Scientist: The target is a rhodanese-related sulfurtransferase from Cystobacterineae: MLDDLEWLEQWYAAQCQGDWAEDRGVVIESLDNPGWMLRVDLRGTALEGRTTEALVHRSGEPPSEENGNLGGEEWMECSIKEGRFVGAGDPTKLRALLRCFRAWAEQE

The starting binder is an antibody Fv: VH: EVQLVQSGAEVKKPGESLKISCKGSGYDSTNSAIGWVRQMPGKGLEWMGMIVAAIDLVYYSEKFKVQVTISADKSISTAYLQWSSLKASDTAMYYCARLDTGQYPGYDYWGQGTLVTVSS VL: DIVMTQTPLSLSVTPGQPASISCRSSQSLLWSDGKNLLHWYLQKPGQSPQLLIYEASNRASGVPDRFSGSGSGTDFTLKISRVEAEDVGVYYCMQEYSIRHTFGQGTKVEIK

In silico complex, binder last:
Amino acid sequence: MLDDLEWLEQWYAAQCQGDWAEDRGVVIESLDNPGWMLRVDLRGTALEGRTTEALVHRSGEPPSEENGNLGGEEWMECSIKEGRFVGAGDPTKLRALLRCFRAWAEQE
Amino acid sequence: EVQLVQSGAEVKKPGESLKISCKGSGYDSTNSAIGWVRQMPGKGLEWMGMIVAAIDLVYYSEKFKVQVTISADKSISTAYLQWSSLKASDTAMYYCARLDTGQYPGYDYWGQGTLVTVSS
Amino acid sequence: DIVMTQTPLSLSVTPGQPASISCRSSQSLLWSDGKNLLHWYLQKPGQSPQLLIYEASNRASGVPDRFSGSGSGTDFTLKISRVEAEDVGVYYCMQEYSIRHTFGQGTKVEIK
């Protein structure tokens, strides 16, 4: 079984051979909420036909000054915006973000 | 159409284990969660937890998180609720319900319920 | 957890008359995208619950237009413009704002 990181590596490598633009790609970074962000540019990839804006997954409201939640509760949100898969979640959600992208990408 | 079919009624004794099931069909599981809801005799609905099987996420109500285990088998589109040691107070109707995590919120499809009776 | 409080807990209505059910949450259910993550369910006698209203004001598929939902933030209302015999049952509000969903206590609607 291919773990989710290996799957992402192989998916990324496949896009690179297709003349994918240099400033596109995958970003994984920590957030000061705190949490994790996964962003995947879908334009110019095999997934470009699936860039219609959509909510992919939502559980819990992200922290903000207005809701007073500065990292206390679990949360995760994944969507398609501006030609990208954009996922974010609390500090325990990095693996879930990778799984969410993979599950969405493998959908027909 | 979307269907959630639950396993049949159970009559058990205190201390016994139990695993009940909820088999889904007619939907793509990628954006679906299966929630479990308890209804004690003559009482209201209590959310127990939910599982998003496609991404291996399980959320529990604080009341239930040490009392039950929620799991799923994606290969057969089935969610499970299980107890390691039943108590008479677990006597209730148990519903599963589907939630679309990427579309319109709310549990839009419900199973028929599984009546669990625990008595000596 | 977010506490959901329904009033009244029981309602006896003459057929053809309106009914109104209130649901109050212990915190705002207004999501950052402007949606109120509050849903209404009906459980008819001997049946599973069924979704009636989602996101405070949207009727689920197949729900008659005599049912309407309104409200925002912490205060929500379900109205039945003309109660019919088939509307008998227990009505629940539920919040999906938190990952730990919670139901109100339920409002039993009966025909006088």

Where do they meet?

Colleague: Numbering each chain sequentially, rather than by an antibody scheme, VH covers the target strand around H57 and S59 and the helix carrying R99, C100 and A103. VL meets that strand at R58 and S59, and the following loop at G60 and E61. All structures here are predicted, and every binding outcome is computed from them rather than measured.

Scientist: Take I to W at VH position 55 with Y to H at VH position 59, both in CDR-H2. The isoleucine rests against target H57, M76, R99 and C100; the tyrosine hydrogen-bonds to target S59 and touches K93. Does the pair reduce affinity?

Colleague: Yes, predicted affinity falls sharply, and no reliable pose emerges. Tryptophan may be too bulky here, but either mutation could be responsible. The start remains the running best.

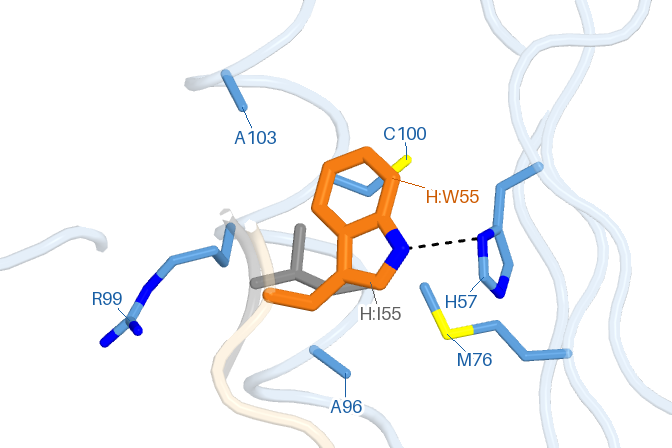
I to W at VH position 55 near target H57, M76, R99 and C100, with the old side chain gray, the new orange and target residues blue. Throughout, dashed lines are the polar contacts of just the one model drawn; some don't hold up in repeat predictions, and the text doesn't count them.

Scientist: In CDR-H3, VH T101 touches target H57 and forms a backbone-to-backbone hydrogen bond with R58. Does T to E at position 101 help or hurt?

Colleague: Neither, in the prediction, so it is not kept. Glutamate hydrogen-bonds to target H57, but other contacts lapse, including the hydrogen bond from VH Y59 to target S59. Gains and losses may cancel.

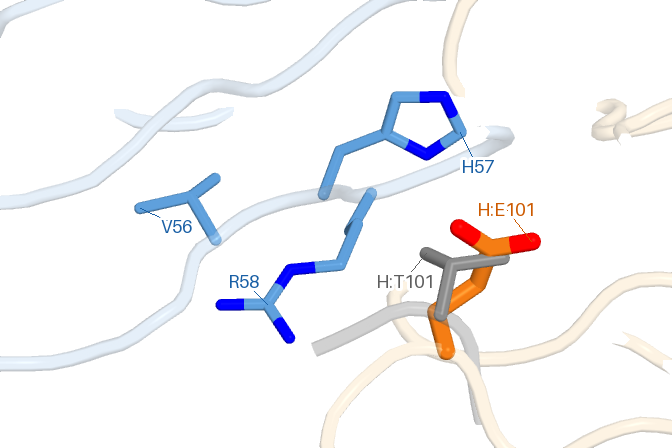
T to E at VH position 101, beside target V56, H57 and R58.

Scientist: VH D56 lies against target R99 in a salt bridge. After D to F at position 56, how well does the design bind?

Colleague: Less well, the prediction says, and its placement is uncertain. Phenylalanine cannot form a salt bridge, which probably accounts for the loss.

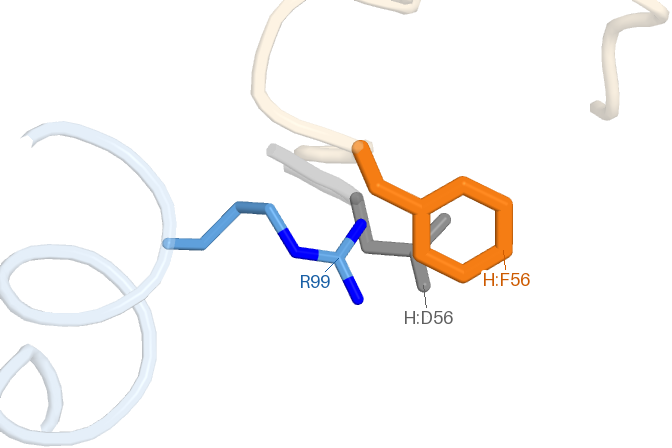
D to F at VH position 56, beside target R99.

Scientist: VL I99, in CDR-L3, touches target S59 and E74. Does I to W at VL position 99, with D to W at the salt-bridging VH position 56, make the binder stick better?

Colleague: No, modelled binding worsens, with no dependable pose. Losing the negative charge could be enough, so the VL tryptophan's own effect is unknown.

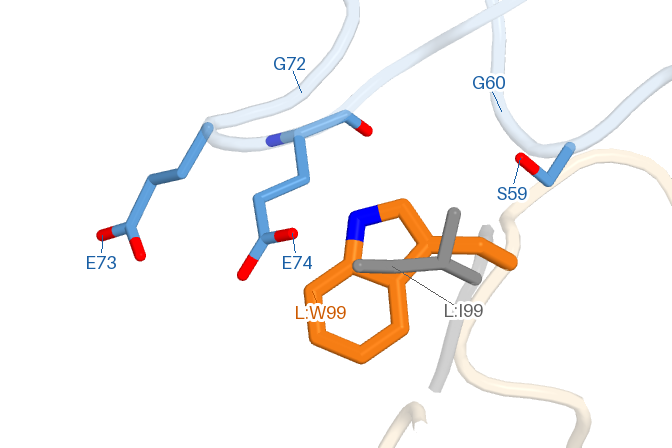
I to W at VL position 99, near target S59, G60 and E74.

Scientist: Explain what Y to E at VH position 59 does, given the ring's contacts with target S59 and K93.

Colleague: It leaves predicted binding about unchanged. Those contacts disappear and glutamate sits near the like-charged target E74, so the contacts do not explain this tolerance.

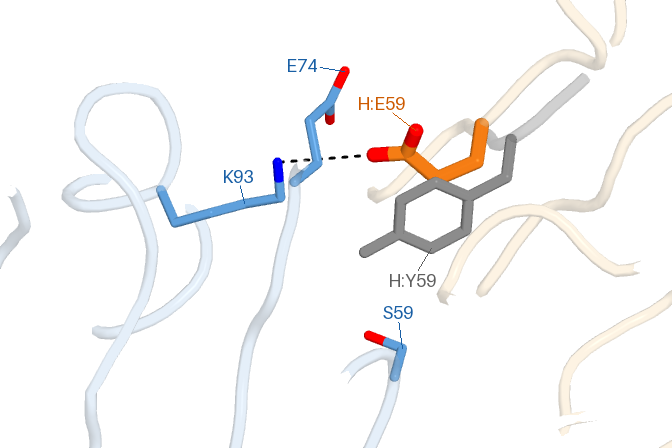
Y to E at VH position 59, with target S59, E74 and K93.

Scientist: Back to the isoleucine among target H57, M76, R99 and C100. Is I to E at VH position 55 worth synthesizing for tighter binding?

Colleague: No, it is expected to bind far worse, and no trustworthy pose results. Even with target R99 nearby, shielding a charge from water in this spot is probably costly.

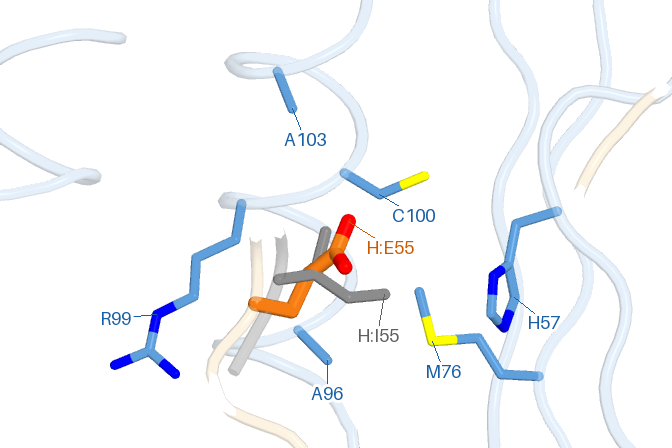
I to E at VH position 55, laid onto the earlier design's pose, among target H57, M76, R99 and C100.

Scientist: In CDR-L1, VL W31 lies across target R58, G60 and E61. Does W to E at position 31 reduce affinity?

Colleague: Yes, computed affinity decreases, leaving the start as the running best. The pose is unresolved, but glutamate presumably gives up the ring's broad surface and may repel target E61.

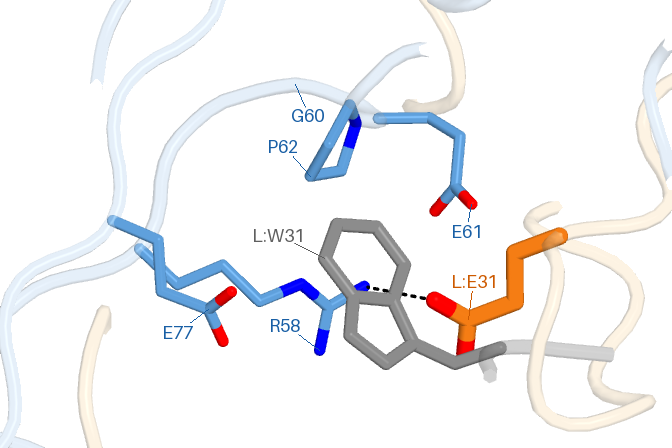
W to E at VL position 31, near target R58, G60 and E61.

Scientist: Does I to L at VH position 55 help or hurt? Again, the isoleucine touches target H57, M76, R99 and C100.

Colleague: It helps predicted binding and becomes the running best. Leucine keeps those neighbours except M76, while VH Y59 loses its hydrogen bond to target S59. The contacts alone show no gain; perhaps leucine, branching farther from the backbone, fits with less strain.

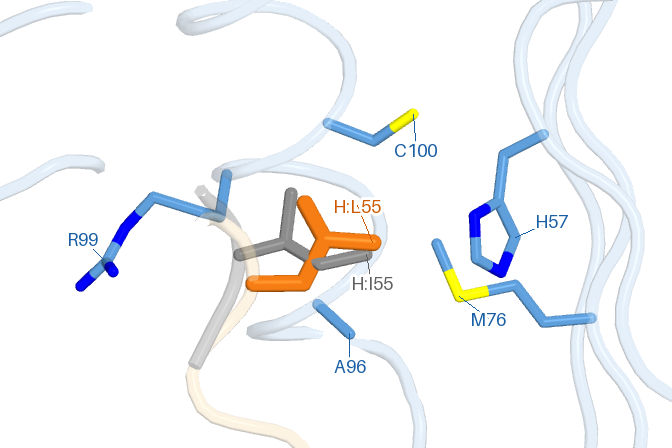
I to L at VH position 55, among target H57, M76, R99 and C100.

Scientist: In that design, VH T30 in CDR-H1 just grazes target Q107. After T to A at position 30, how well does it bind?

Colleague: About as well, by prediction, so threonine stays. Alanine also grazes Q107, and VH Y59 regains its contacts with target S59. Neither small residue seems to contribute much.

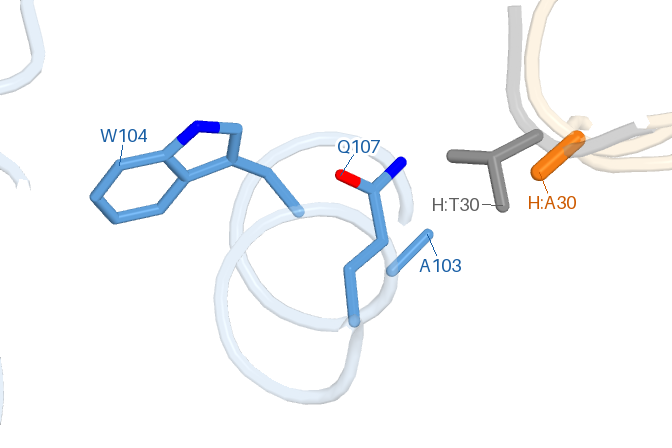
T to A at VH position 30, near target A103, W104 and Q107.

Scientist: VL I99 now rests on target S59. Does I to A at position 99 make the binder stick better?

Colleague: Yes, modelled binding improves, and this is the new running best. Alanine still touches target S59, and VH Y59 recovers its packing and hydrogen bond there. A smaller neighbour may let the tyrosine settle, although the same recovery brings no gain in the previous design.

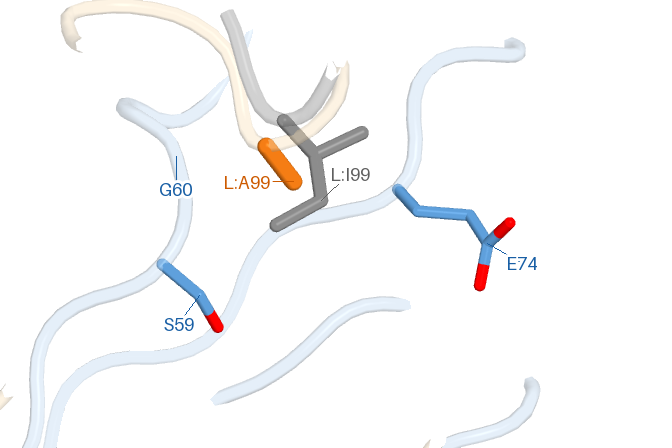
I to A at VL position 99, beside target S59, G60 and E74.

Scientist: VH Y59 now hydrogen-bonds to target S59 and lies against S59, E74 and K93. Explain what Y to Q at position 59 does.

Colleague: It impairs predicted binding. Glutamine touches and hydrogen-bonds to target E74 but leaves S59 and K93, and VL Y97 loses its backbone hydrogen bond with target E61. The ring may matter more here than in the starting design, where glutamate is tolerated.

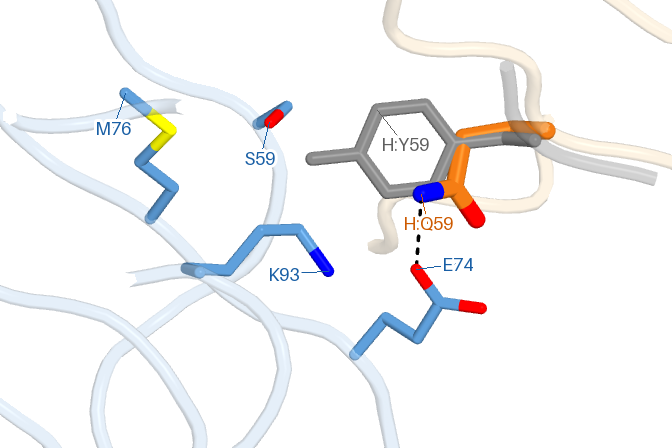
Y to Q at VH position 59, with target S59, E74 and K93.

Scientist: VL W31 covers target R58, G60, E61 and E77. Is W to R at position 31 worth making for tighter binding?

Colleague: Probably not; computed binding looks unchanged, so tryptophan stays. Arginine lies along target R58 and E61, bringing like charge near R58, and VL D33 loses its salt bridge to that residue. Its long chain and attraction to target E61 may compensate, as glutamate could not.

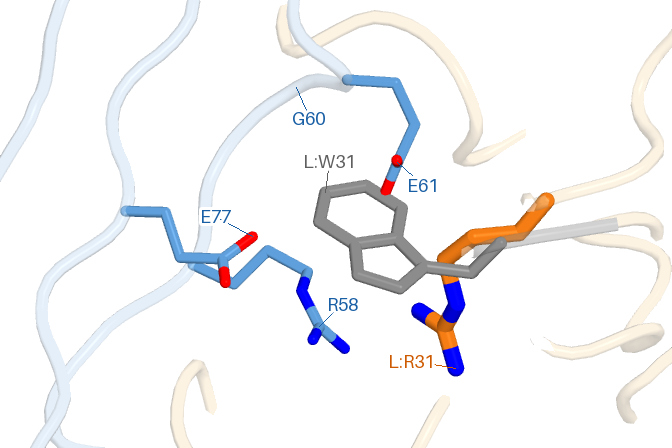
W to R at VL position 31, near target R58, E61 and E77.

Scientist: VH L55 nestles against target H57, R99 and C100. Does L to V at position 55 reduce affinity?

Colleague: Yes, predicted affinity drops steeply. Valine keeps target R99 and C100 but misses H57, which also loses a hydrogen bond with VH T101. Valine is probably too short to span strand and helix.

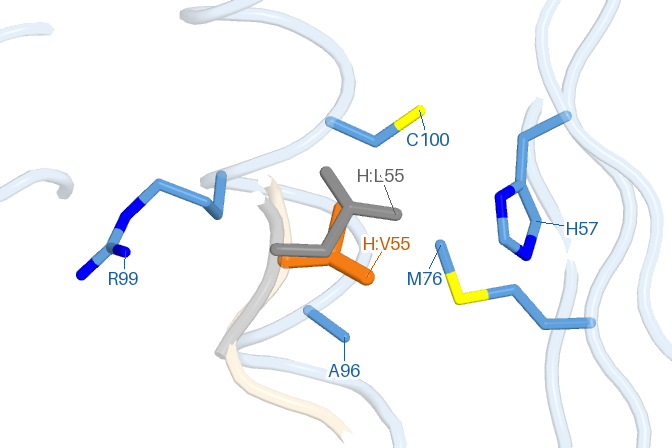
L to V at VH position 55, among target H57, R99 and C100.

Scientist: VH T30 now contacts target Q107, and VH G102 brushes target L55 and V56. Does T to L at position 30, with G to S at position 102, help or hurt?

Colleague: The pair is predicted to help, and both join the running best. Leucine reaches target W104 as well as Q107, while serine keeps glycine's faint contacts. Added hydrophobic packing is a plausible reason, but neither mutation is tested alone.

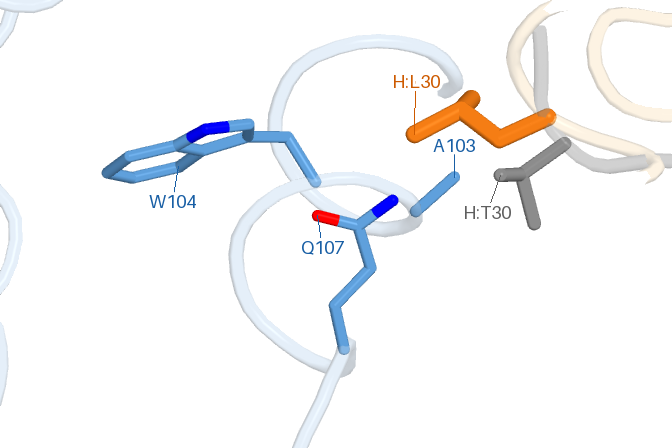
T to L at VH position 30, near target A103, W104 and Q107.

Scientist: VH T101 hydrogen-bonds to target H57 and the R58 backbone, and VL A99 touches target S59. After T to D at VH position 101 and A to L at VL position 99, how well does the design bind?

Colleague: Far less well, by prediction. Aspartate holds no stable contact. Leucine touches target S59, G60 and E74, but VH Y59 comes off target S59 and VL W31 off target R58. Lost strand pairing, crowding or both may be responsible.

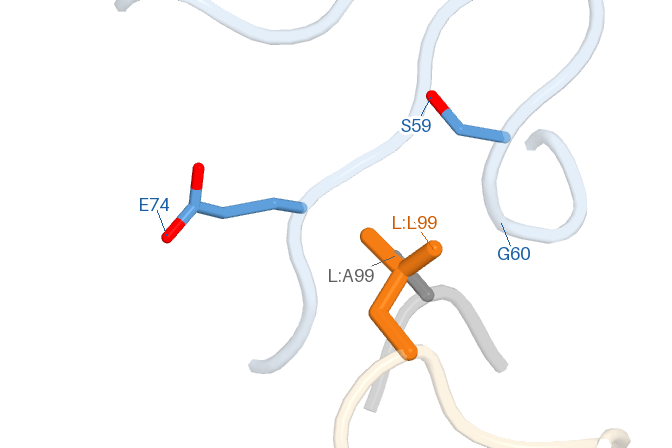
A to L at VL position 99, beside target S59, G60 and E74.

Scientist: VH Y59 contacts target S59, E74 and K93. VL Y97 rests on target E61, pairs with its backbone and hydrogen-bonds to N67. Does Y to D at VH position 59, with Y to N at VL position 97, make the binder stick better?

Colleague: No, modelled binding is much worse. Aspartate sits near the negative target E74, and asparagine keeps only the backbone bond. VH V52 leaves target H57, and VL W31 and S32 each lose a hydrogen bond to target E61. Removing both rings probably loosens the site, though their shares cannot be separated.

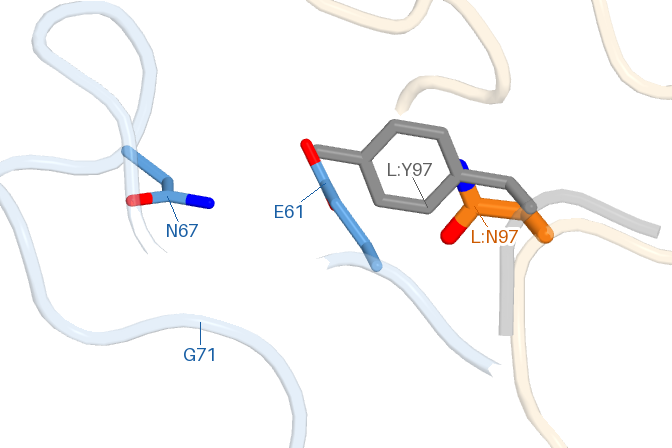
Y to N at VL position 97, near target E61, N67 and G71.

Scientist: Which design is best overall?

Colleague: The one carrying VH L30, L55 and S102 with VL A99. It has a confidently modelled interface and is predicted to bind far better than the start: VH: EVQLVQSGAEVKKPGESLKISCKGSGYDSLNSAIGWVRQMPGKGLEWMGMIVAALDLVYYSEKFKVQVTISADKSISTAYLQWSSLKASDTAMYYCARLDTSQYPGYDYWGQGTLVTVSS VL: DIVMTQTPLSLSVTPGQPASISCRSSQSLLWSDGKNLLHWYLQKPGQSPQLLIYEASNRASGVPDRFSGSGSGTDFTLKISRVEAEDVGVYYCMQEYSARHTFGQGTKVEIK

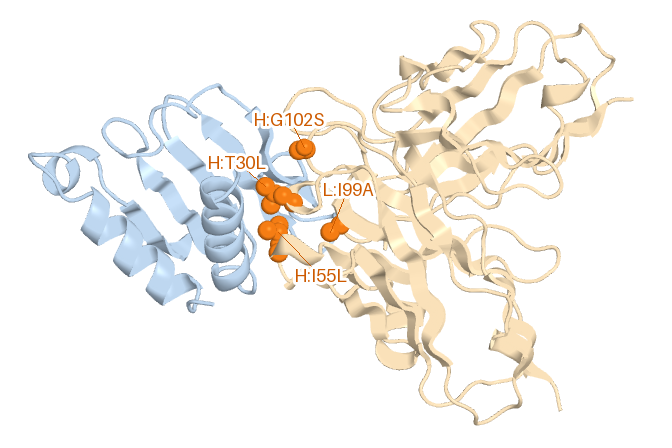
The whole final complex, with the target pale blue, the binder pale orange and side chains that differ from the start as orange spheres.

Scientist: So what does this target want from a binder?

Colleague: The predictions favor leucine at VH position 55, spanning target H57 and the helix, with an acidic VH D56 paired to target R99. Along the strand, they favor VH T101 hydrogen-bonding to target H57 and R58, and VH Y59 sharing target S59 with a small VL A99. Around target R58 and E61, they retain the aromatic VL W31 and Y97, supported by polar VL S32 and D33, though arginine is tolerated at VL position 31. VH L30 and S102 are favored as a pair.

They disfavor glutamate or the shorter valine at VH position 55, an aromatic replacement for VH D56, glutamine at VH position 59 and glutamate at VL position 31. Larger residues at VL position 99, tryptophan at VH position 55, aspartate at VH position 101 and loss of VL Y97 also look risky, though that evidence comes mostly from paired mutations.